# A nanobody against the copper chaperone CopZ

The target was the bacterial copper chaperone CopZ.

Target sequence: MKSQIHLCQADIPTEILVFKTNLATKKRGKAAGHILNQNSSIVEWSIDMEDIDNVLRIVTSGNISEYQIIKMLRTNGFLCEILLD

Starting nanobody, numbered sequentially along the chain: EVQLVESGGGLVEAGGSLRLSCVASGLTSSIYPMAWFRQVPGQEREFVSHISRFALLTYYADSVKGRFTISRDNAKNAMYLQMNELKPDDTAVYYCAAGTRGGFFTKDPDDYDFWGQGTQVTVSS

All structures here are computed, and every statement about binding rests on calculation rather than experiment.

## CDR3 and the acidic loop

The first mutant, F105G, ranked about level with the starting design. Phe105 in CDR3 had rested against the target's Ile47 and Asp48, whereas glycine only grazed Ile47. Two new contacts may have compensated: the binder's Leu56 backbone hydrogen-bonded to target Glu44, and its Lys107 formed a salt bridge with Asp48. The mutation was not kept.

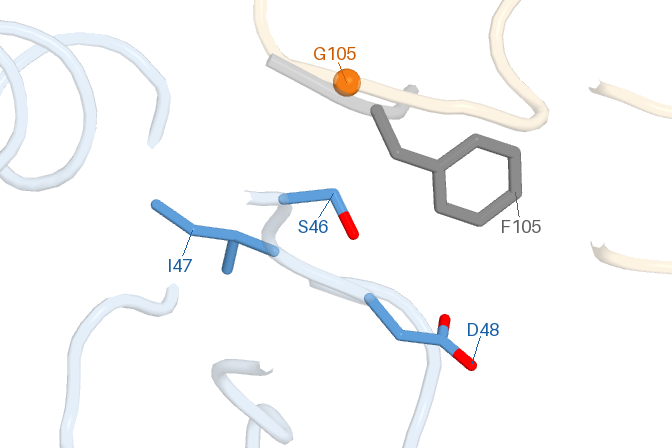
F105G beside target Ser46, Ile47 and Asp48, with the old side chain gray, the new one orange and target residues blue. Dashes in these pictures mark polar contacts in a single prediction; the description keeps to bonds found in a majority of the models.

With R101L+D108R, computed binding went up sharply. Arg101 had had no steady partner, but leucine lay against the target's helical Lys30. Position 108 traded a salt bridge with target Lys26 for contact with Glu50, in a loop whose acidity plausibly suits arginine. The binder also gained a backbone hydrogen bond from Gly103 to target Ile47, another from Leu56 to Glu44, and contact between Leu57 and Ser46. Neither mutation could be credited alone, and together they became the current lead.

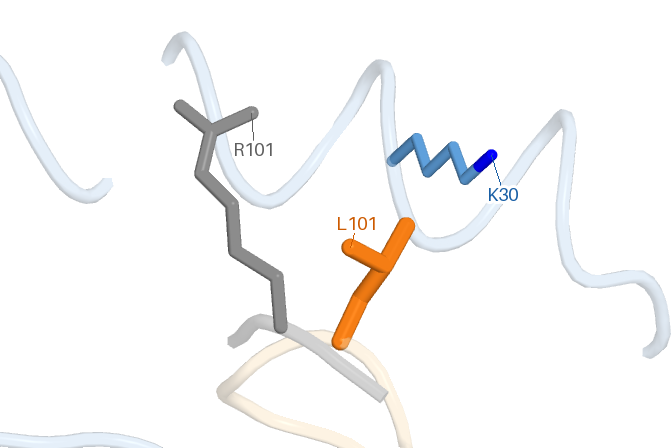
R101L near target Lys30, with the old binder laid onto the new pose.

K107R+D111Q ranked higher again and was carried forward. Lys107 had offered only a backbone hydrogen bond to target Glu50. Arginine kept it and added salt bridges to Asp48 and Glu50, as its broad guanidinium group is well shaped to do. Gln111 replaced the aspartate's salt bridge to target Lys26 with a neutral hydrogen bond.

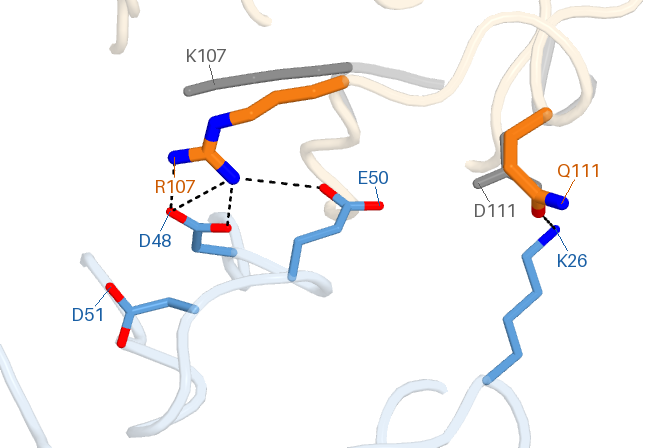
K107R+D111Q with target Lys26, Asp48, Glu50 and Asp51.

## Along the target's strands

Y59N+G103M weakened the modelled interaction. In CDR2, Tyr59 had hydrogen-bonded to target Ser46 and leaned on Arg57, while the shorter asparagine made just a hydrogen bond to Arg57. Met103 retained the backbone bond to target Ile47 and added contact with Trp45, but the binder's Leu101 moved from Lys30 to Lys26. Either mutation could have been responsible.

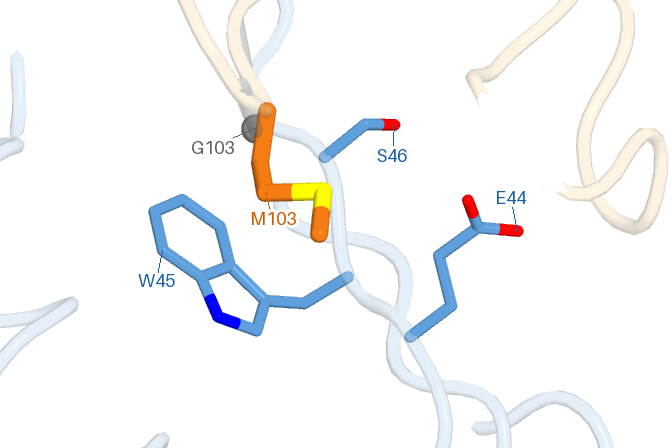
G103M next to target Glu44, Trp45 and Ser46.

F54Y+T106I ranked far lower than the current lead. Tyr54 preserved the phenylalanine's contacts with target Glu44 and also reached Gln9. Ile106, lacking threonine's hydroxyl, gave up a hydrogen bond to target Glu50, instead touching Asp48 and bonding through its backbone to Ile47. The pose shifted, and the binder's Phe105 lost its own backbone bond to Ile47 while meeting Thr25, Lys26 and Met49. The new contacts apparently did not repay that rearrangement.

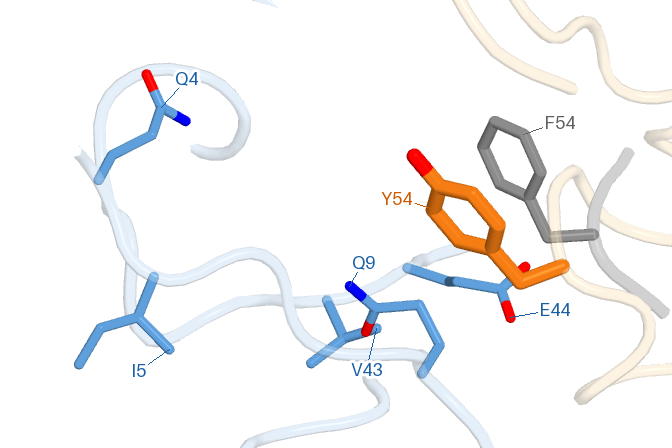
F54Y among target Gln4, Ile5, Gln9, Val43 and Glu44.

Computed binding went up with A55G, which became the current lead. Alanine and glycine alike only brushed target Glu44, so the contacts did not explain the gain. Glycine may have let the CDR2 turn adopt a more comfortable backbone conformation.

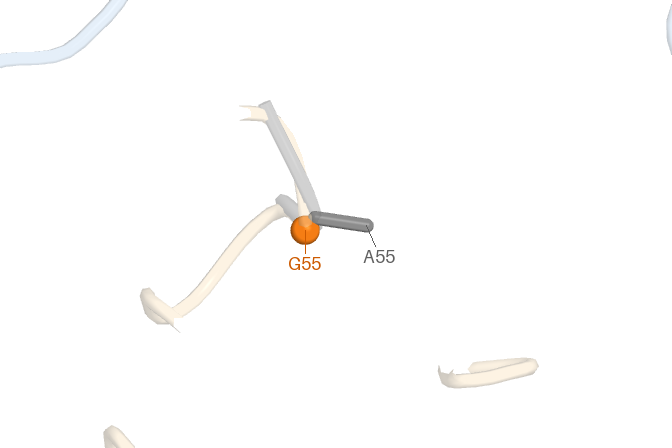
A55G, with no target residue close enough to be drawn.

L57E made the modelled interaction much weaker. The binder's Leu57 had nestled among target Ile16, Glu44, Trp45, Ser46, Arg57 and Val59. Glutamate formed a salt bridge with Arg57 and still touched Ser46 and Val59, but let go of the others. A charge pair was probably a poor exchange for filling this partly hydrophobic patch, especially with Glu44 nearby.

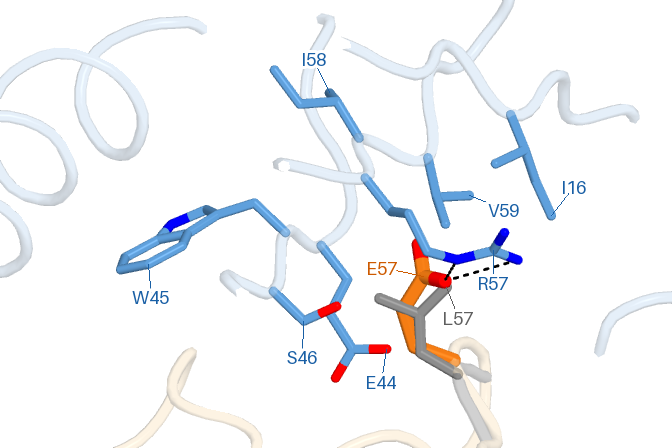
L57E against target Ile16, Glu44, Trp45, Ser46, Arg57 and Val59.

## The acidic loop, the helix and Glu44

The reversion R107K ranked lower. Lysine held the backbone hydrogen bond to target Glu50 but lost the salt bridges to Asp48 and Glu50. This isolated one half of the earlier K107R+D111Q pair and suggested that arginine's reach and geometry mattered beyond its charge.

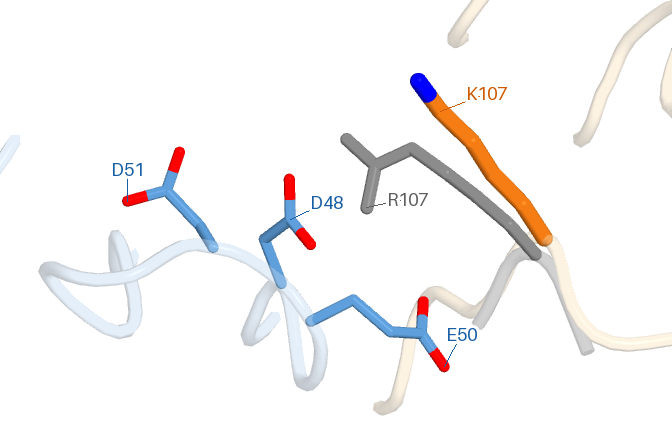
R107K facing target Asp48, Glu50 and Asp51.

For Y59Q+F104D, computed binding went down. Gln59 lost the hydrogen bond to target Ser46 and scarcely reached Arg57. Phe104 had sat between the target's helix (Lys26, Gly29, Lys30) and its Ile47 and Met49, a largely nonpolar niche where the small, charged aspartate made only glancing contacts. The binder's Leu101 and Gln111 also let go of Lys30 and Lys26. With two aromatic rings removed together, the cost could not be divided between them.

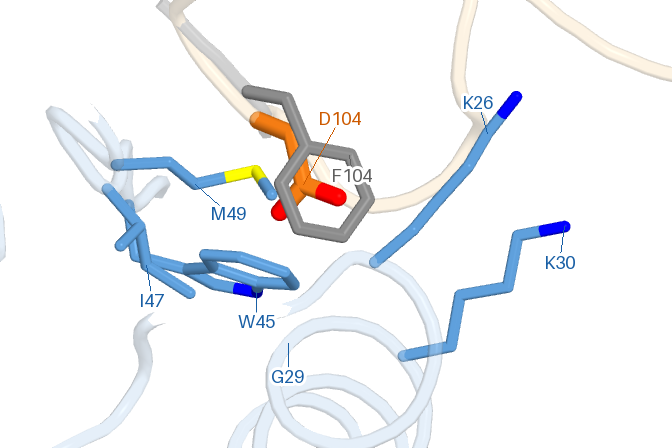
F104D with target Lys26, Gly29, Lys30, Trp45, Ile47 and Met49.

The mutant S52W+Y59P ranked far lower. Tryptophan lay against target Glu44 and Trp45 but lacked the serine's hydrogen bond to Glu44, and Pro59 had no lasting contact with the target. The binder's Arg53 and Phe54 each lost a contact with Glu44 and picked up Val43. Bulk at position 52 may have displaced the loop, though proline could also have distorted the neighbouring strand.

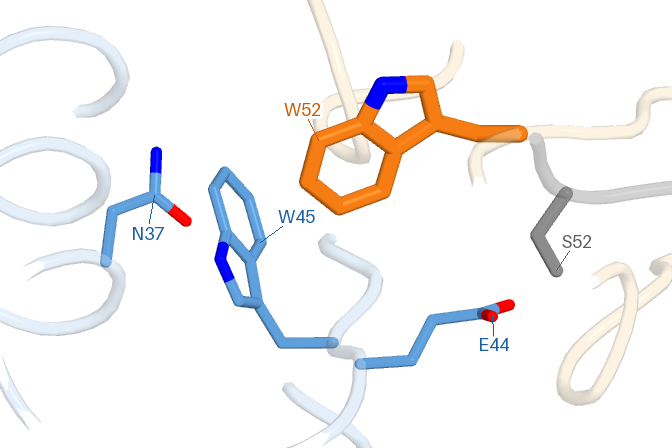
S52W near target Asn37, Glu44 and Trp45.

The modelled interaction became much weaker with R107N+R108E. Both arginines had engaged the target's acidic loop, and neither replacement found a steady partner. The pose shifted, and even in CDR2, Leu56 came away from target Glu44 and Tyr59 from Ser46 and Arg57. Swapping two positive charges for a neutral and a negative one probably made CDR3 a poor match for this surface.

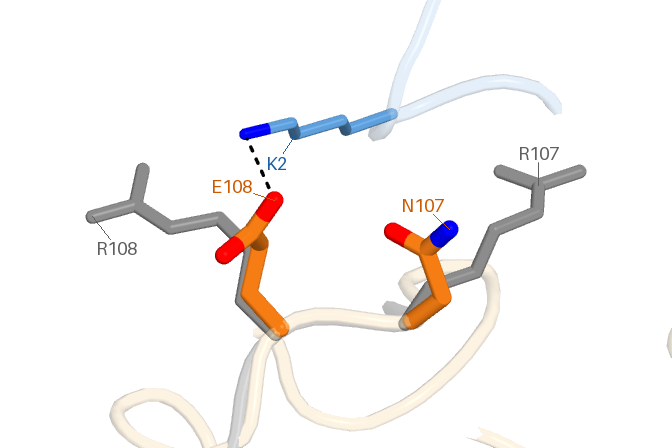
R107N+R108E with target Lys2, the old binder laid onto the new pose.

## Backbone pairing and the nonpolar patches

G103S+F105H sent computed binding down steeply. Ser103 kept the backbone bond to target Ile47 and added contact with Trp45, including a hydrogen bond to its backbone. His105 still touched Asp48, but of the phenylalanine's backbone bonds to Ile47 and Met49, only the first survived. The contacts hardly accounted for so large a drop, particularly as F105G had been tolerated in the starting design.

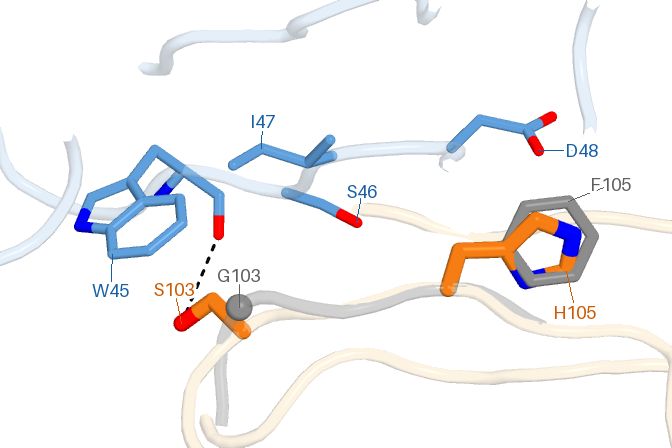
G103S+F105H alongside target Trp45, Ser46, Ile47 and Asp48.

L57I+R107N ranked lower than the current lead. Isoleucine kept most of the leucine's neighbours but no longer reached target Ile16. Asn107 merely touched Glu50, without the salt bridges or the backbone bond. Given the R107K result, losing arginine might have been enough, which left the effect of isoleucine uncertain.

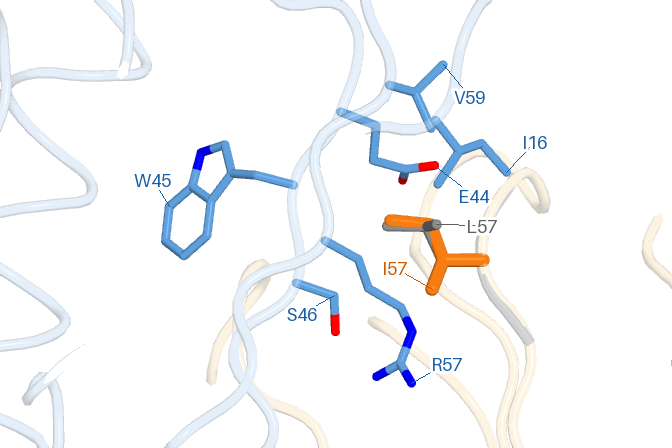
L57I amid target Ile16, Glu44, Trp45, Ser46, Arg57 and Val59.

Under R53G+F105L, the modelled interaction weakened. Gly53 maintained the backbone hydrogen bond to target Glu44, which needs no side chain. Leu105, like histidine before it, retained Ile47 and Asp48 but lost the backbone bond to Met49, and the binder's Tyr59 sat less snugly on target Ser46. In this lead, phenylalanine may have helped position the CDR3 backbone, although neither mutation was tested alone.

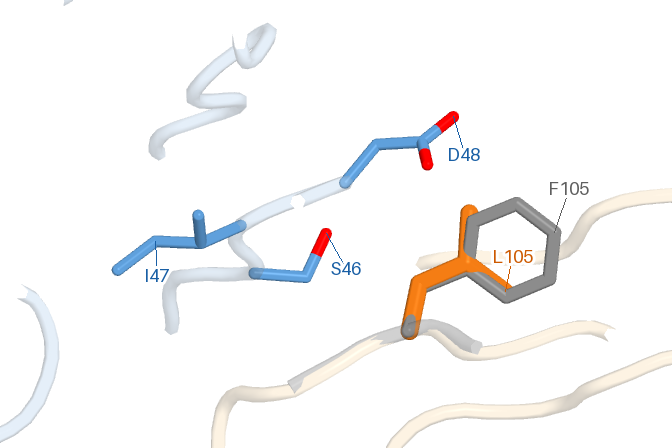
F105L beside target Ser46, Ile47 and Asp48.

F104L+R107L brought a large fall in computed binding. Leu104 occupied much of the phenylalanine's niche but missed target Lys30. Leu107 touched Glu50 and kept its backbone bond, yet could form no salt bridges, and the binder's Gln111 lost its hydrogen bond to Lys26. A nonpolar side chain facing carboxylates was probably part of the cost.

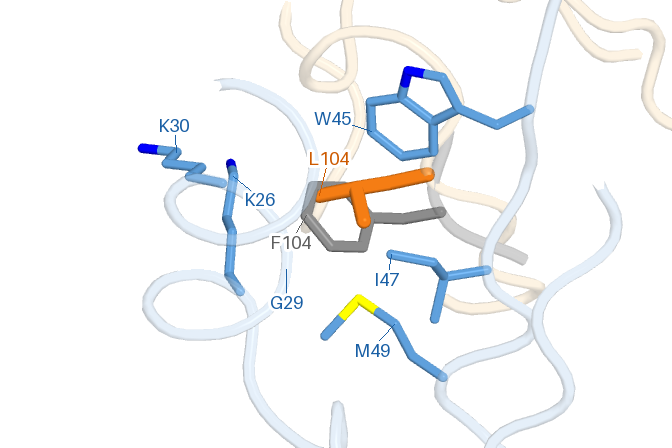
F104L with target Lys26, Gly29, Lys30, Trp45, Ile47 and Met49.

R53N+L57W ranked far lower. Asn53 preserved the backbone bond to target Glu44, while Trp57 kept most of the leucine's contacts but lost Trp45. The binder's Tyr59 no longer rested against Ser46 and Arg57, and Gln111 bonded to Lys26 through its backbone instead of its side chain. The indole may have been too large for the patch, though the mutation at 53 could have contributed.

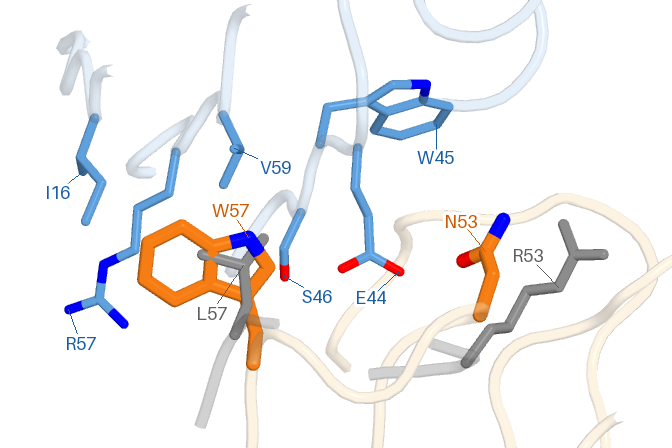
R53N+L57W with target Ile16, Glu44, Trp45, Ser46, Arg57 and Val59.

## What CopZ asks of a binder

The best design carried A55G+R101L+K107R+D108R+D111Q. It ranked far higher than the start, and its interface was predicted with confidence.

Final sequence: EVQLVESGGGLVEAGGSLRLSCVASGLTSSIYPMAWFRQVPGQEREFVSHISRFGLLTYYADSVKGRFTISRDNAKNAMYLQMNELKPDDTAVYYCAAGTLGGFFTRRPDQYDFWGQGTQVTVSS

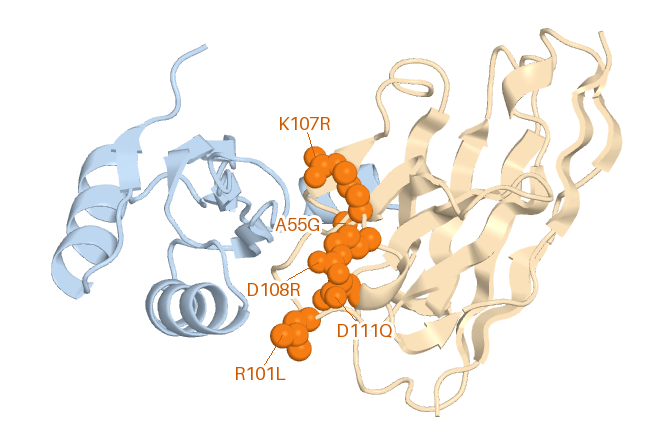
The whole final complex, with the target pale blue, the binder pale orange and side chains that differ from the start as orange spheres.

In CDR2, the predictions favor a small Ser52 and a backbone that hydrogen-bonds to target Glu44, with glycine at 55. They favor a medium-sized hydrophobic Leu57 on the patch around target Ile16, Trp45 and Val59, and Tyr59 spanning Ser46 and Arg57.

In CDR3, they favor Gly103 and Phe105 pairing with the target's backbone at Ile47 and Met49, and an aromatic Phe104 against its helix, flanked by Leu101 on Lys30 and Gln111 on Lys26. The target's acidic Asp48 and Glu50 are best met by Arg107, supported by Thr106 and Arg108.

The predictions argue against charge at binder position 57 and against replacing Arg107, even with lysine. More tentatively, since these changes came in pairs, they also disfavor tryptophan at 52 or 57, acid at 104 or 108, and loss of the rings at 59 and 104.